The target, the probable chemoreceptor glutamine deamidase CheD from Bacillota: MSSDDIRVGIADYKIGQAPHRIMTVGLGSCIGTIIYDEKSKVGGLSHIMLPDSKPFSAKSDVNPAKFADTAIPLMYQQLKRRVPNGRFKAKVVGGANMFSFKSATSGTGNIGQRNAEAVMEVLKELRIPVVASHTGGNSGRTMIVDLDDFTCMVRIVHQDVIYI

The starting antibody Fv: VH: QVQLVQSGAEVKKPGASVKVSCKASGYDIDDYNINWVRQAPGQGLEWMGWILPVYGETDYAQKVQGRVTMTADTSTSTAYMDLRSLRSDDTAVYYCARLTNFSAHAYMDVWGQGTTVTVSS VL: DIVMTQTPLSLSVTPGQPASISCKSSQSVYASGRGQQLYWYLQKPGQPPQLLIYEASNRYSGVPDRFSGSGSGTDFTLKISRVEAEDVGIYYCMQMFQFPLTFGQGTKVEIK

The predicted pose of the binder on its target:
């Protein structure tokens, strides 16, 4: 039932377990990252907005769930506490460039690519294999993960769904 | 609650510069792009450029390229538009507007109140 | 640059009657995966523009349901099913398919 879904908002992450689905909507330039253990059927879904927390270190109310370099490690730490011997894998969705820009003066509009690259780098540093991804392009996405088998449904606005 | 508040009206002579500020409140300025749009008296709307405050990246309309600089100070939640070498046809109301960048849908939803810049000899 | 052409440029409406505004773009503003990159704004007297319709047909939060947008490709329409006094102002269409962002000339809506 869609009302039983664990919903992850922008700049947040949550951990869930079978038989629930875990989902996030509104992935434009943002990235949804599921990290999961197949045996325990435990997974965490992160919805990050920005690649790097370091330029924001002077602000007093920094939300670590907003950034790839803090959200992903924090969520992974919680997953490891819950499943200490877990064999974690990841799937990554999002990172669109939402505008078609023709200006020669700037590389603006690349934030989706920067987010995707940052998430991939953090996962590599954590030694978590990425087993599927649907990133880039210029399309908004919804990411829905079944925690029983970790099938990831990707709903693209005005298109048929894809499974990864 | 979400607001963009701009600096007050300016009267300038040709050849001078003007710097308009746009202070964001009720949201994090790094989560959105800021566009600048102007409107000459009795005329329509003209896009001037935009800034992505999180990276300081900009793109400018060709008509003002070379005369405009857009910046953002994330510590004060303020965007700036500096227009140099002013001409009489730069007389306009200047608006800042935020643009969603991170959601599946893009739109400019919140606009500042406007800053009147009058260029006259 | 994408030229946005509005018709009519001026519209005088009896209160409670419908109004319809056309916007044509010089090329398609459809972006695969993002839809029709066409927007409608209302500028009330003395105010900044306010968003009415995004992506051709979606009402922005808080916009009354008497406003509707339709169209695709190069041809777009804003309809007001029953014009009220608060709807007076200048209506602009805008495209966000490519830079520079461009607006139509505006349609002034008045109550007669």
């Amino acid at each position: 039932m869609s009302s039983d879904d664990i919903r992850v908002g922008i700049a947040d992450y949550k951990i869930g377990q079978a038989p629930h689905r875990i989902m996030t909507v509104g992935l434009g330039s943002c990235i949804g990252t599921i990290i999961y253990d197949e045996k325990s059927k435990v997974g965490g879904l992160s919805h990050i907005m920005l690649p790097d927390s370091k330029p924001f270190s002077a602000k007093s109310d920094v939300n670590p769930a907003k950034f790839a370099d803090t959200a992903i490690p924090l969520m992974y730490q919680q997953l490891k506490r819950r499943v200490p011997n877990g064999r974690f894998k990841a799937k990554v969705v999002g990172g669109a460039n939402m505008f078609s820009f023709k200006s020669a003066t700037s590389g603006t509009g690349n934030i989706g690519q920067r987010n995707a690259e940052a998430v991939m780098e953090v996962l590599k540093e954590l030694r978590i294999p990425v087993v599927a991804s649907h990133t880039g392009g210029n399309s908004g996405r919804t990411m829905i993960v079944d925690l029983d088998d970790f099938t990831c449904m990707v709903r693209i606005v005005h298109q048929d769904v894809i499974y990864i | 609650q979400v607001q963009l508040v701009q600096s007050g009206a300016e009267v300038k002579k040709p050849g001078a510069s003007v710097k308009v500020s746009c202070k964001a409140s009720g949201y994090d300025i790094d989560d959105y792009n800021i566009n600048w749009v102007r409107q000459a008296p009795g005329q329509g709307l003209e896009w001037m450029g935009w800034i992505l405050p999180v990276y300081g990246e900009t793109d400018y309309a060709q008509k003002v390229q070379g005369r405009v600089t857009m910046t953002a100070d994330t510590s004060t939640s303020t965007a700036y538009m500096d227009l140099r070498s002013l001409r009489s046809d730069d007389t306009a109301v200047y608006y800042c507007a935020r643009l969603t960048n991170f959601s599946a849908h893009a739109y400019m939803d919140v606009w500042g109140q406007g800053t009147t810049v009058t260029v006259s000899s | 640059d994408i030229v946005m052409t509005q018709t009519p440029l001026s519209l005088s409406v009896t209160p409670g009657q419908p109004a319809s505004i056309s916007c044509k773009s010089s090329q398609s503003v459809y972006a695969s995966g993002r839809g029709q990159q066409l927007y409608w704004y209302l500028q009330k007297p003395g105010q900044p523009p306010q968003l009415l319709i995004y992506e051709a047909s979606n009402r922005y939060s808080g916009v009354p349901d008497r406003f509707s947008g339709s169209g695709s490709g190069t041809d777009f329409t804003l309809k007001i099913s029953r014009v009220e006094a608060e709807d007076v102002g200048i209506y602009y269409c805008m495209q966000m398919f490519q830079f520079p962002l461009t607006f139509g000339q505006g349609t002034k809506v008045e109550i007669k």

The site combined a stretch around target G28, S29 and C30, nearby hydrophobic residues (M49, L50, I111), a loop bearing F99 and F101, and the basic K66 and R114. Numbering is sequential along each chain, with no antibody scheme. Binder residues are labeled heavy or light, and unlabeled ones belong to the target. All structures and binding outcomes here were computed, not measured.

## Mutant 1: light F99->L

Light F99, in CDR-L3, rested against target F101. With leucine there, the Fv was predicted to bind far more tightly, and this became the baseline, the design that later changes were built on and compared with.

The leucine kept the F101 contact, reached A104 and hydrogen-bonded to S103 through its backbone. Heavy N33, W50 and E57 also gained contacts, so the smaller side chain may have let this target loop settle against both chains.

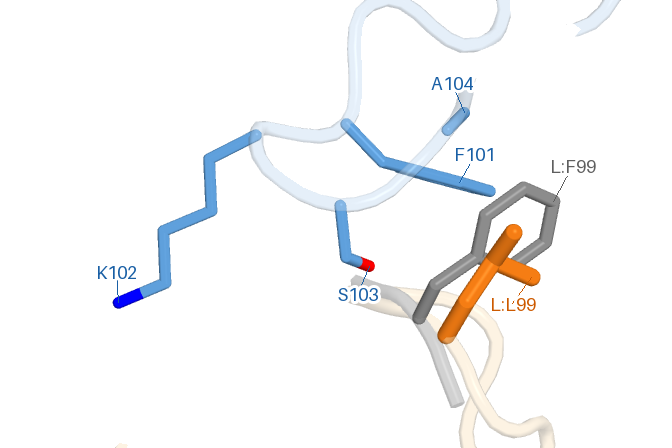
Light F99->L beside target F101, K102, S103 and A104, with the old side chain gray, the new one orange and target residues blue. Dashes in these pictures mark polar contacts in a single prediction; the text goes by what most predictions agree on, which may be fewer bonds.

## Mutant 2: light M96->L

Light M96, also in CDR-L3, leaned on target F99. Next to the baseline, the mutant was modeled to bind about equally well, and it was not kept. Leucine made the same contact, suggesting either greasy side chain served.

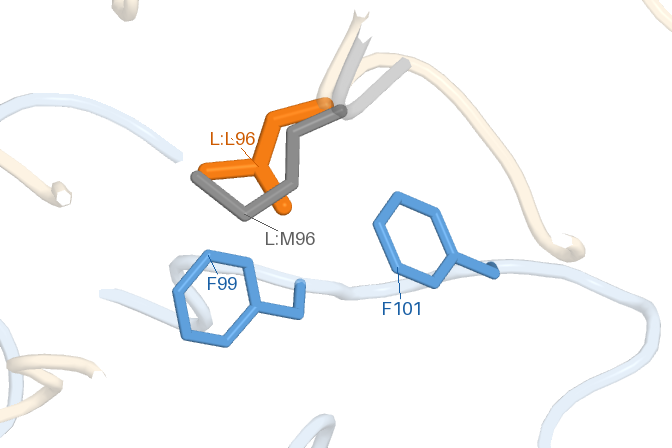
Light M96->L with target F99 and F101.

## Mutant 3: heavy S103->T

Heavy S103, in CDR-H3, only grazed target G26, L27, G28 and M98. The change did little to predicted binding, so serine stayed. Threonine was similarly peripheral, and losing a backbone hydrogen bond between heavy N101 and S29 carried no evident cost.

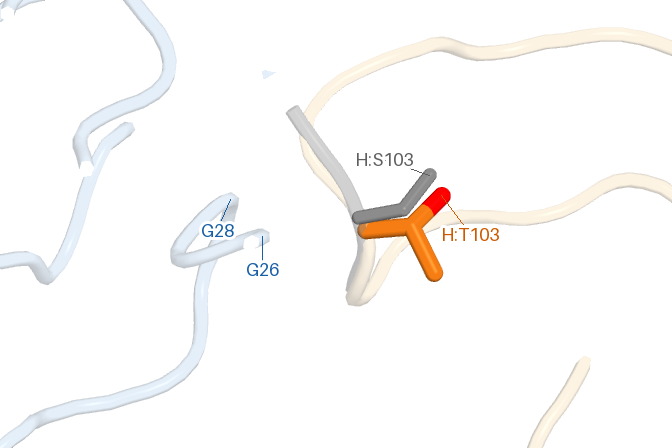
Heavy S103->T with target G26 and G28.

## Mutant 4: heavy W50->Q and D59->T

In CDR-H2, heavy W50 lay against target F99, F101 and T108 and hydrogen-bonded to S106, while heavy D59 hydrogen-bonded to T105 and S106. So, mutant versus baseline: the mutant was predicted to bind far more weakly, and was dropped.

It could not be placed reliably on the target. Losing a broad aromatic face, a carboxylate's hydrogen bonds or both could be responsible.

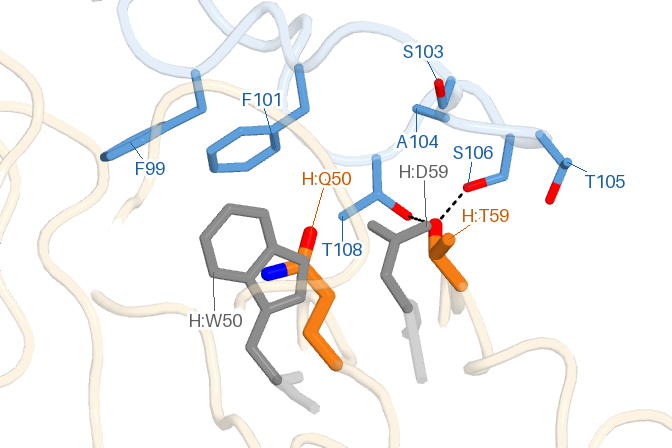
Heavy W50->Q and D59->T with target F99, F101, S103, A104, T105, S106 and T108.

## Mutant 5: heavy F102->L and S103->I

Heavy F102, in CDR-H3, nestled among target C30, M49, L50 and I111, its backbone bonded to that of G28. Heavy S103 merely skimmed the surface. As for this pair, computed binding was much looser, and the baseline stood.

No trustworthy complex emerged. Leucine may have underfilled the ring's space, or the bulkier isoleucine may have crowded the loop.

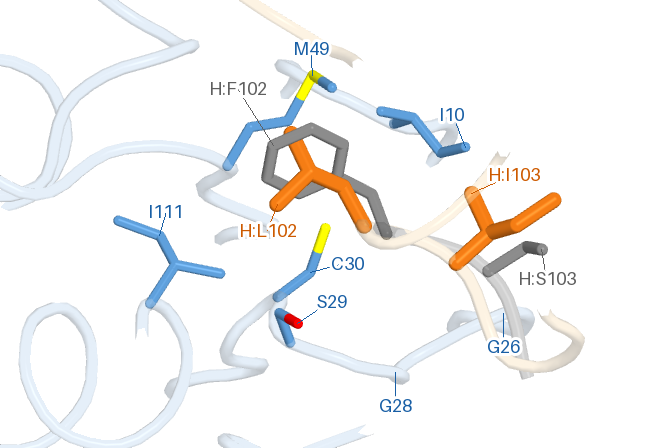
Heavy F102->L and S103->I with target I10, G26, G28, S29, C30, M49 and I111.

## Mutant 6: light E55->Y

Light E55, in CDR-L2, had only glancing contact with target H158. Compared with the baseline, the mutant was expected to bind about as well, so glutamate remained. Tyrosine just brushed M98 and H158, probably burying too little of its ring to matter.

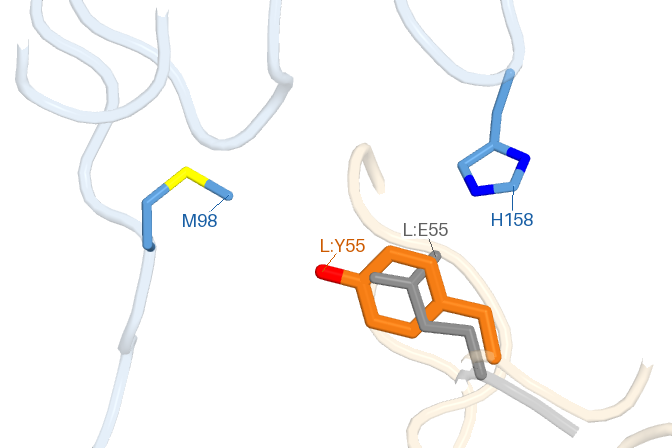
Light E55->Y with target M98 and H158.

## Mutant 7: light G35->S

Light G35, in CDR-L1, also scarcely reached target H158. This change hurt predicted binding and was left out.

Serine made fuller contact with H158, but heavy N33 lost its hydrogen bond to T108, and heavy E57 and D59 lost packing against S106 and T105. A side chain here may have nudged the Fv away from that loop.

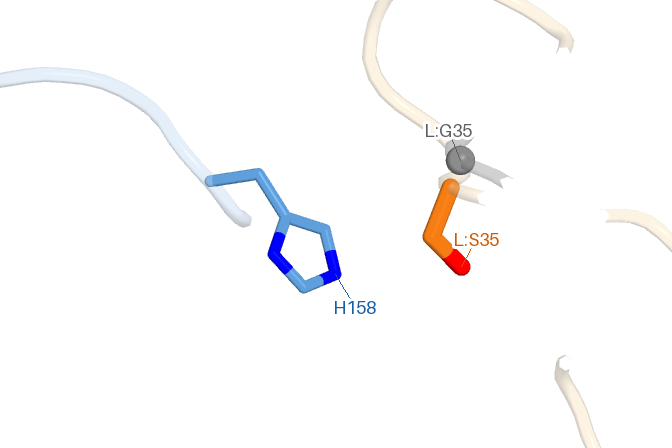
Light G35->S with target H158.

## Mutant 8: heavy L52->T and S103->A

Heavy L52, in CDR-H2, sat against target G107 and I111, while heavy S103 was on the fringe. Against the baseline, this mutant came out weaker in the prediction and was discarded.

Threonine hardly reached T108 and I111, and alanine stayed peripheral. Lost hydrophobic reach at heavy 52 is a plausible cause, though neither change was tried alone.

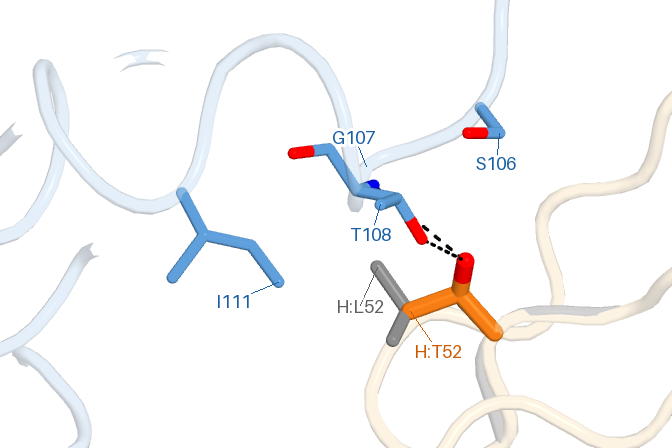
Heavy L52->T with target S106, G107, T108 and I111.

## Mutant 9: heavy L99->Y and H105->G

In CDR-H3, heavy L99 pressed on target F99, and heavy H105 lightly touched V157. With both changes, the Fv was predicted to bind far more loosely, so neither was kept.

Its placement was too uncertain to read contacts from. Tyrosine might have been too large, or glycine might have made the loop too flexible.

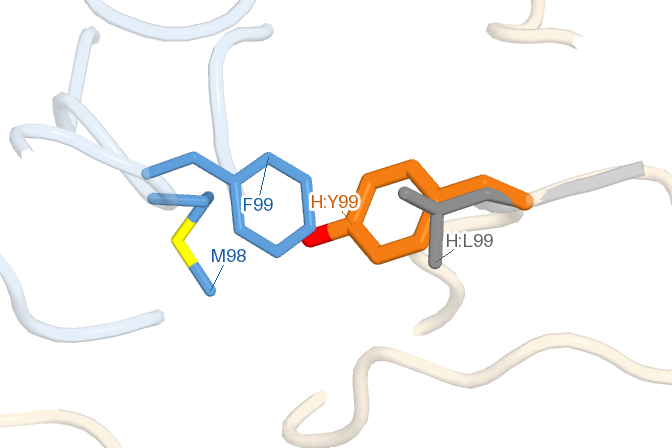
Heavy L99->Y, laid onto the earlier design's pose, with target M98 and F99.

## Mutant 10: heavy T58->H

Heavy T58, in CDR-H2, skirted target T105 and S106. Next to the baseline, modeled binding was about the same, and threonine stayed.

Histidine only grazed S106. The same three heavy-chain contacts disappeared as in mutant 7, so those losses alone seem insufficient to explain that earlier result.

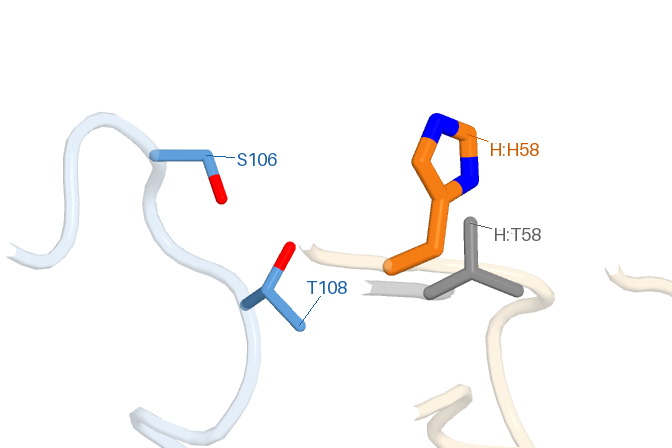
Heavy T58->H with target S106 and T108.

## Mutant 11: heavy N33->L and N101->H

Heavy N33, in CDR-H1, hydrogen-bonded to target T108. Heavy N101, in CDR-H3, held S29 through its backbone, bonded to the T108 backbone and touched F99 and I111. Together the changes helped predicted binding, and both entered the baseline.

Leucine lay against F99 and T108, while histidine kept the backbone bonds to S29 and added one from its side chain. Both asparagines' bonds to T108 went, but heavy D59 picked one up, and heavy F102 reached I10. Extra hydrophobic cover on F99 and the added S29 bond could each have contributed.

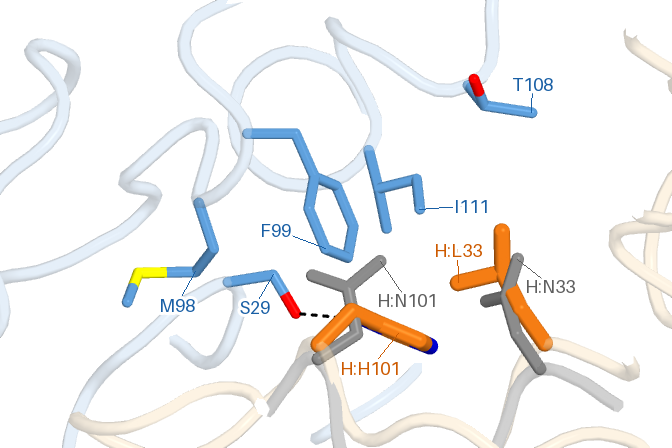
Heavy N33->L and N101->H with target S29, M98, F99, T108 and I111.

## Mutant 12: light A31->D

Light A31, in CDR-L1, had no consistent contact with the target. So, mutant versus the updated baseline: the mutant was predicted to bind tighter, and it became the baseline in turn.

Aspartate hydrogen-bonded to N138, while light R34 gained contact with F101 and lost its bond to the M98 backbone. The likely benefit was an acceptor within reach of an amide that alanine could not engage.

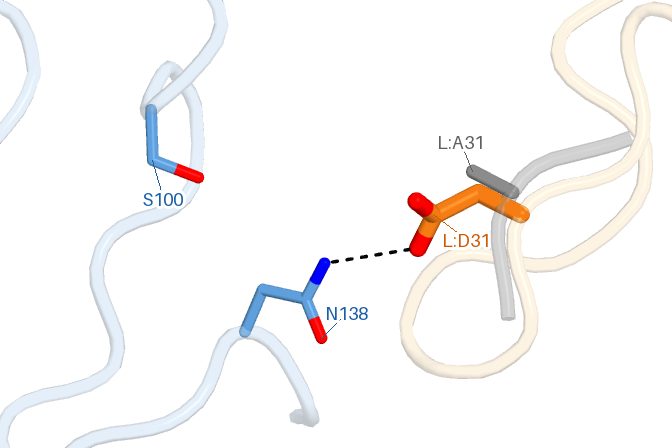
Light A31->D with target S100 and N138.

## Mutant 13: light M96->L

In this baseline, light M96 only brushed target F99 and F101. With leucine, the Fv was predicted to bind much like the baseline, and methionine was retained. Leucine sat more snugly on F99 and light R34 regained its M98 bond, but as in mutant 2, the two side chains seemed interchangeable.

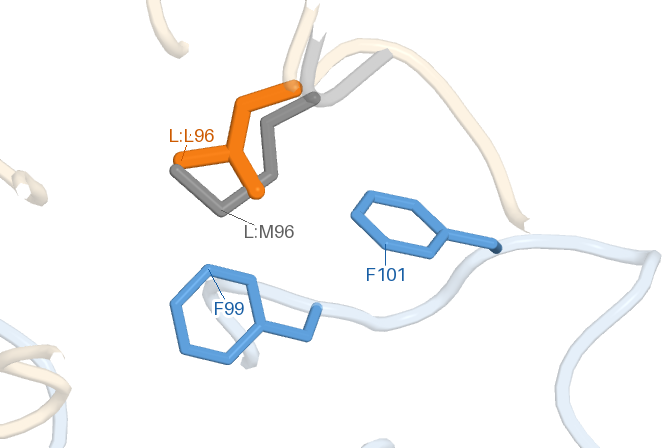
Light M96->L with target F99 and F101.

## Mutant 14: heavy L52->R

Heavy L52 now rested on target T108 and I111. Next to the baseline, the arginine mutant was computed to bind far worse, and was dropped.

Arginine kept both contacts and bonded to the T108 backbone, but brought its charge close to target R114. Heavy Y55 lost contact with R114, and heavy H101 lost I111 and a backbone bond to S29. Repulsion probably outweighed the new contacts. Taken with mutant 8, this suggests the position suited an uncharged side chain with leucine's reach.

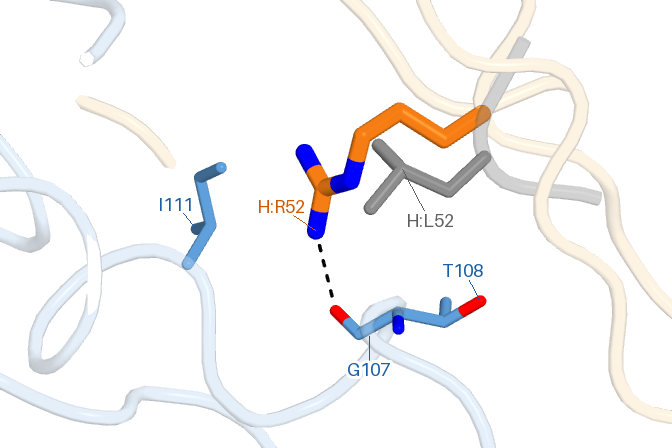
Heavy L52->R with target G107, T108 and I111.

## Mutant 15: heavy H101->F

Heavy H101 hydrogen-bonded to target S29 through both backbone and side chain, and lay against F99 and I111. The change badly hurt predicted binding, so histidine stayed.

Phenylalanine preserved the packing but lost every bond to S29. Asparagine and histidine had both supported the backbone bonds, so the larger, nonpolar ring may have displaced the main chain as well as removing a polar partner.

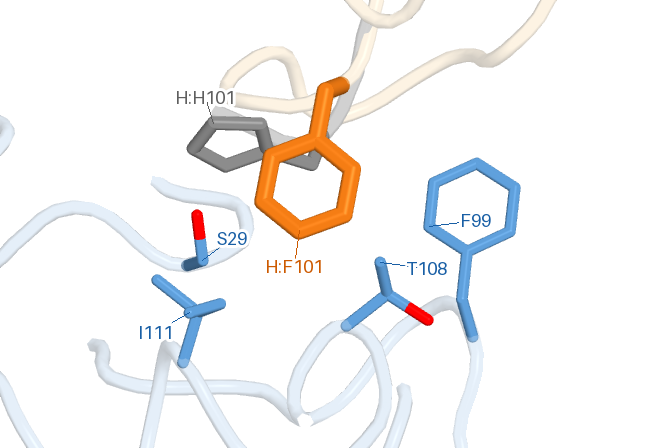
Heavy H101->F with target S29, F99, T108 and I111.

## Mutant 16: heavy L33->I

Heavy L33 leaned on target F99. Mutant versus baseline, predicted binding was about level, and leucine was kept. Isoleucine covered F99 too, suggesting that the branching mattered little.

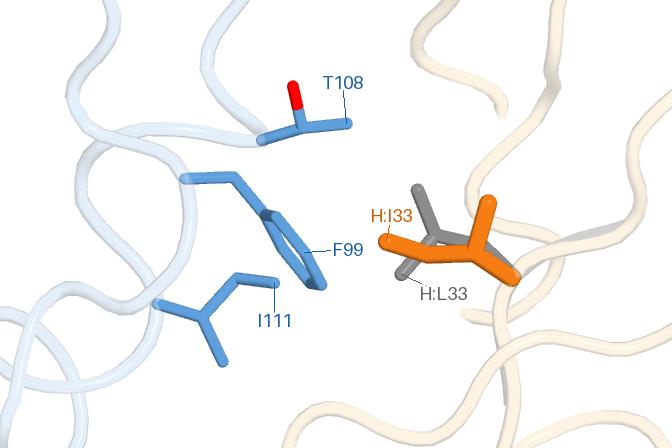
Heavy L33->I with target F99, T108 and I111.

## Mutant 17: heavy L99->I and F102->V

Heavy L99 touched target F99, while heavy F102 sat among I10, C30 and M49 with a backbone bond to G28. With this pair, the Fv was expected to bind more loosely, and the baseline held.

Isoleucine still met F99. Valine kept G28 and C30 but fell short of I10 and M49, which makes the missing ring the likelier cause, though the changes were not separated.

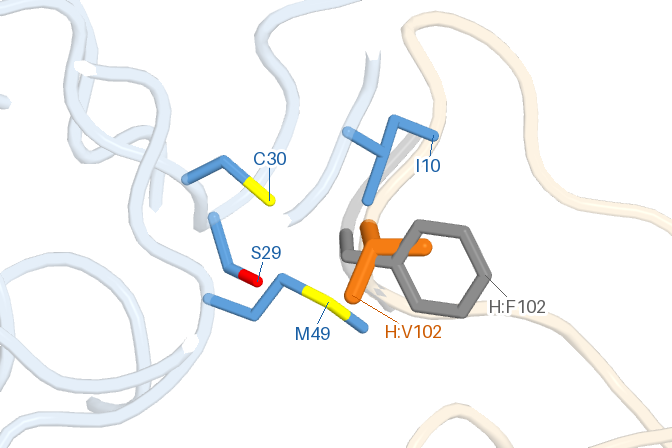
Heavy F102->V with target I10, S29, C30 and M49.

The best design overall was mutant 12, carrying light F99->L and A31->D plus heavy N33->L and N101->H. It was predicted to bind far better than the start, with a confidently modeled interface.

Its sequence: VH: QVQLVQSGAEVKKPGASVKVSCKASGYDIDDYLINWVRQAPGQGLEWMGWILPVYGETDYAQKVQGRVTMTADTSTSTAYMDLRSLRSDDTAVYYCARLTHFSAHAYMDVWGQGTTVTVSS VL: DIVMTQTPLSLSVTPGQPASISCKSSQSVYDSGRGQQLYWYLQKPGQPPQLLIYEASNRYSGVPDRFSGSGSGTDFTLKISRVEAEDVGIYYCMQMFQLPLTFGQGTKVEIK

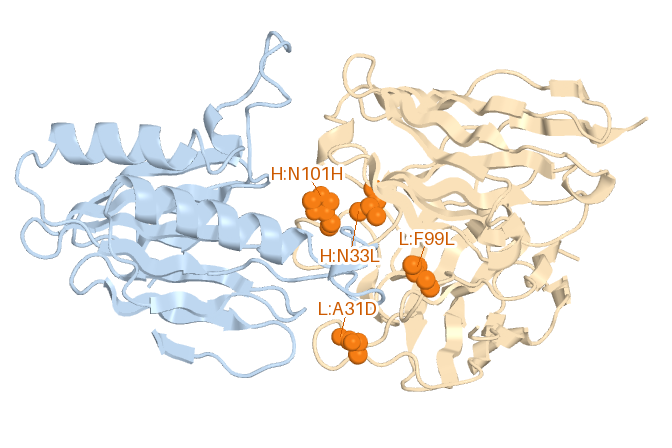
The whole final complex, with the target pale blue, the binder pale orange and side chains that differ from the start as orange spheres.

Against this target, the predictions favored a CDR-H3 whose backbone paired with G28 and S29, with a hydrogen-bonding histidine at heavy 101 and, probably, an aromatic ring at heavy 102. Around target F99 and F101, they favored heavy W50 and medium aliphatic side chains at heavy 33, heavy 99 and light 99, with another at heavy 52 against I111. Acidic residues supplied much of the polar side: heavy D28 and D31 to K66, heavy E57 to R114, heavy D59 to S106 and T108, and light D31 to N138.

The single changes to avoid, by prediction, were arginine at heavy 52 near R114, phenylalanine at heavy 101 or light 99, and serine in place of light G35. Shrinking heavy W50, L52 or F102, or enlarging heavy L99, also looked risky, though each was only tried alongside another change.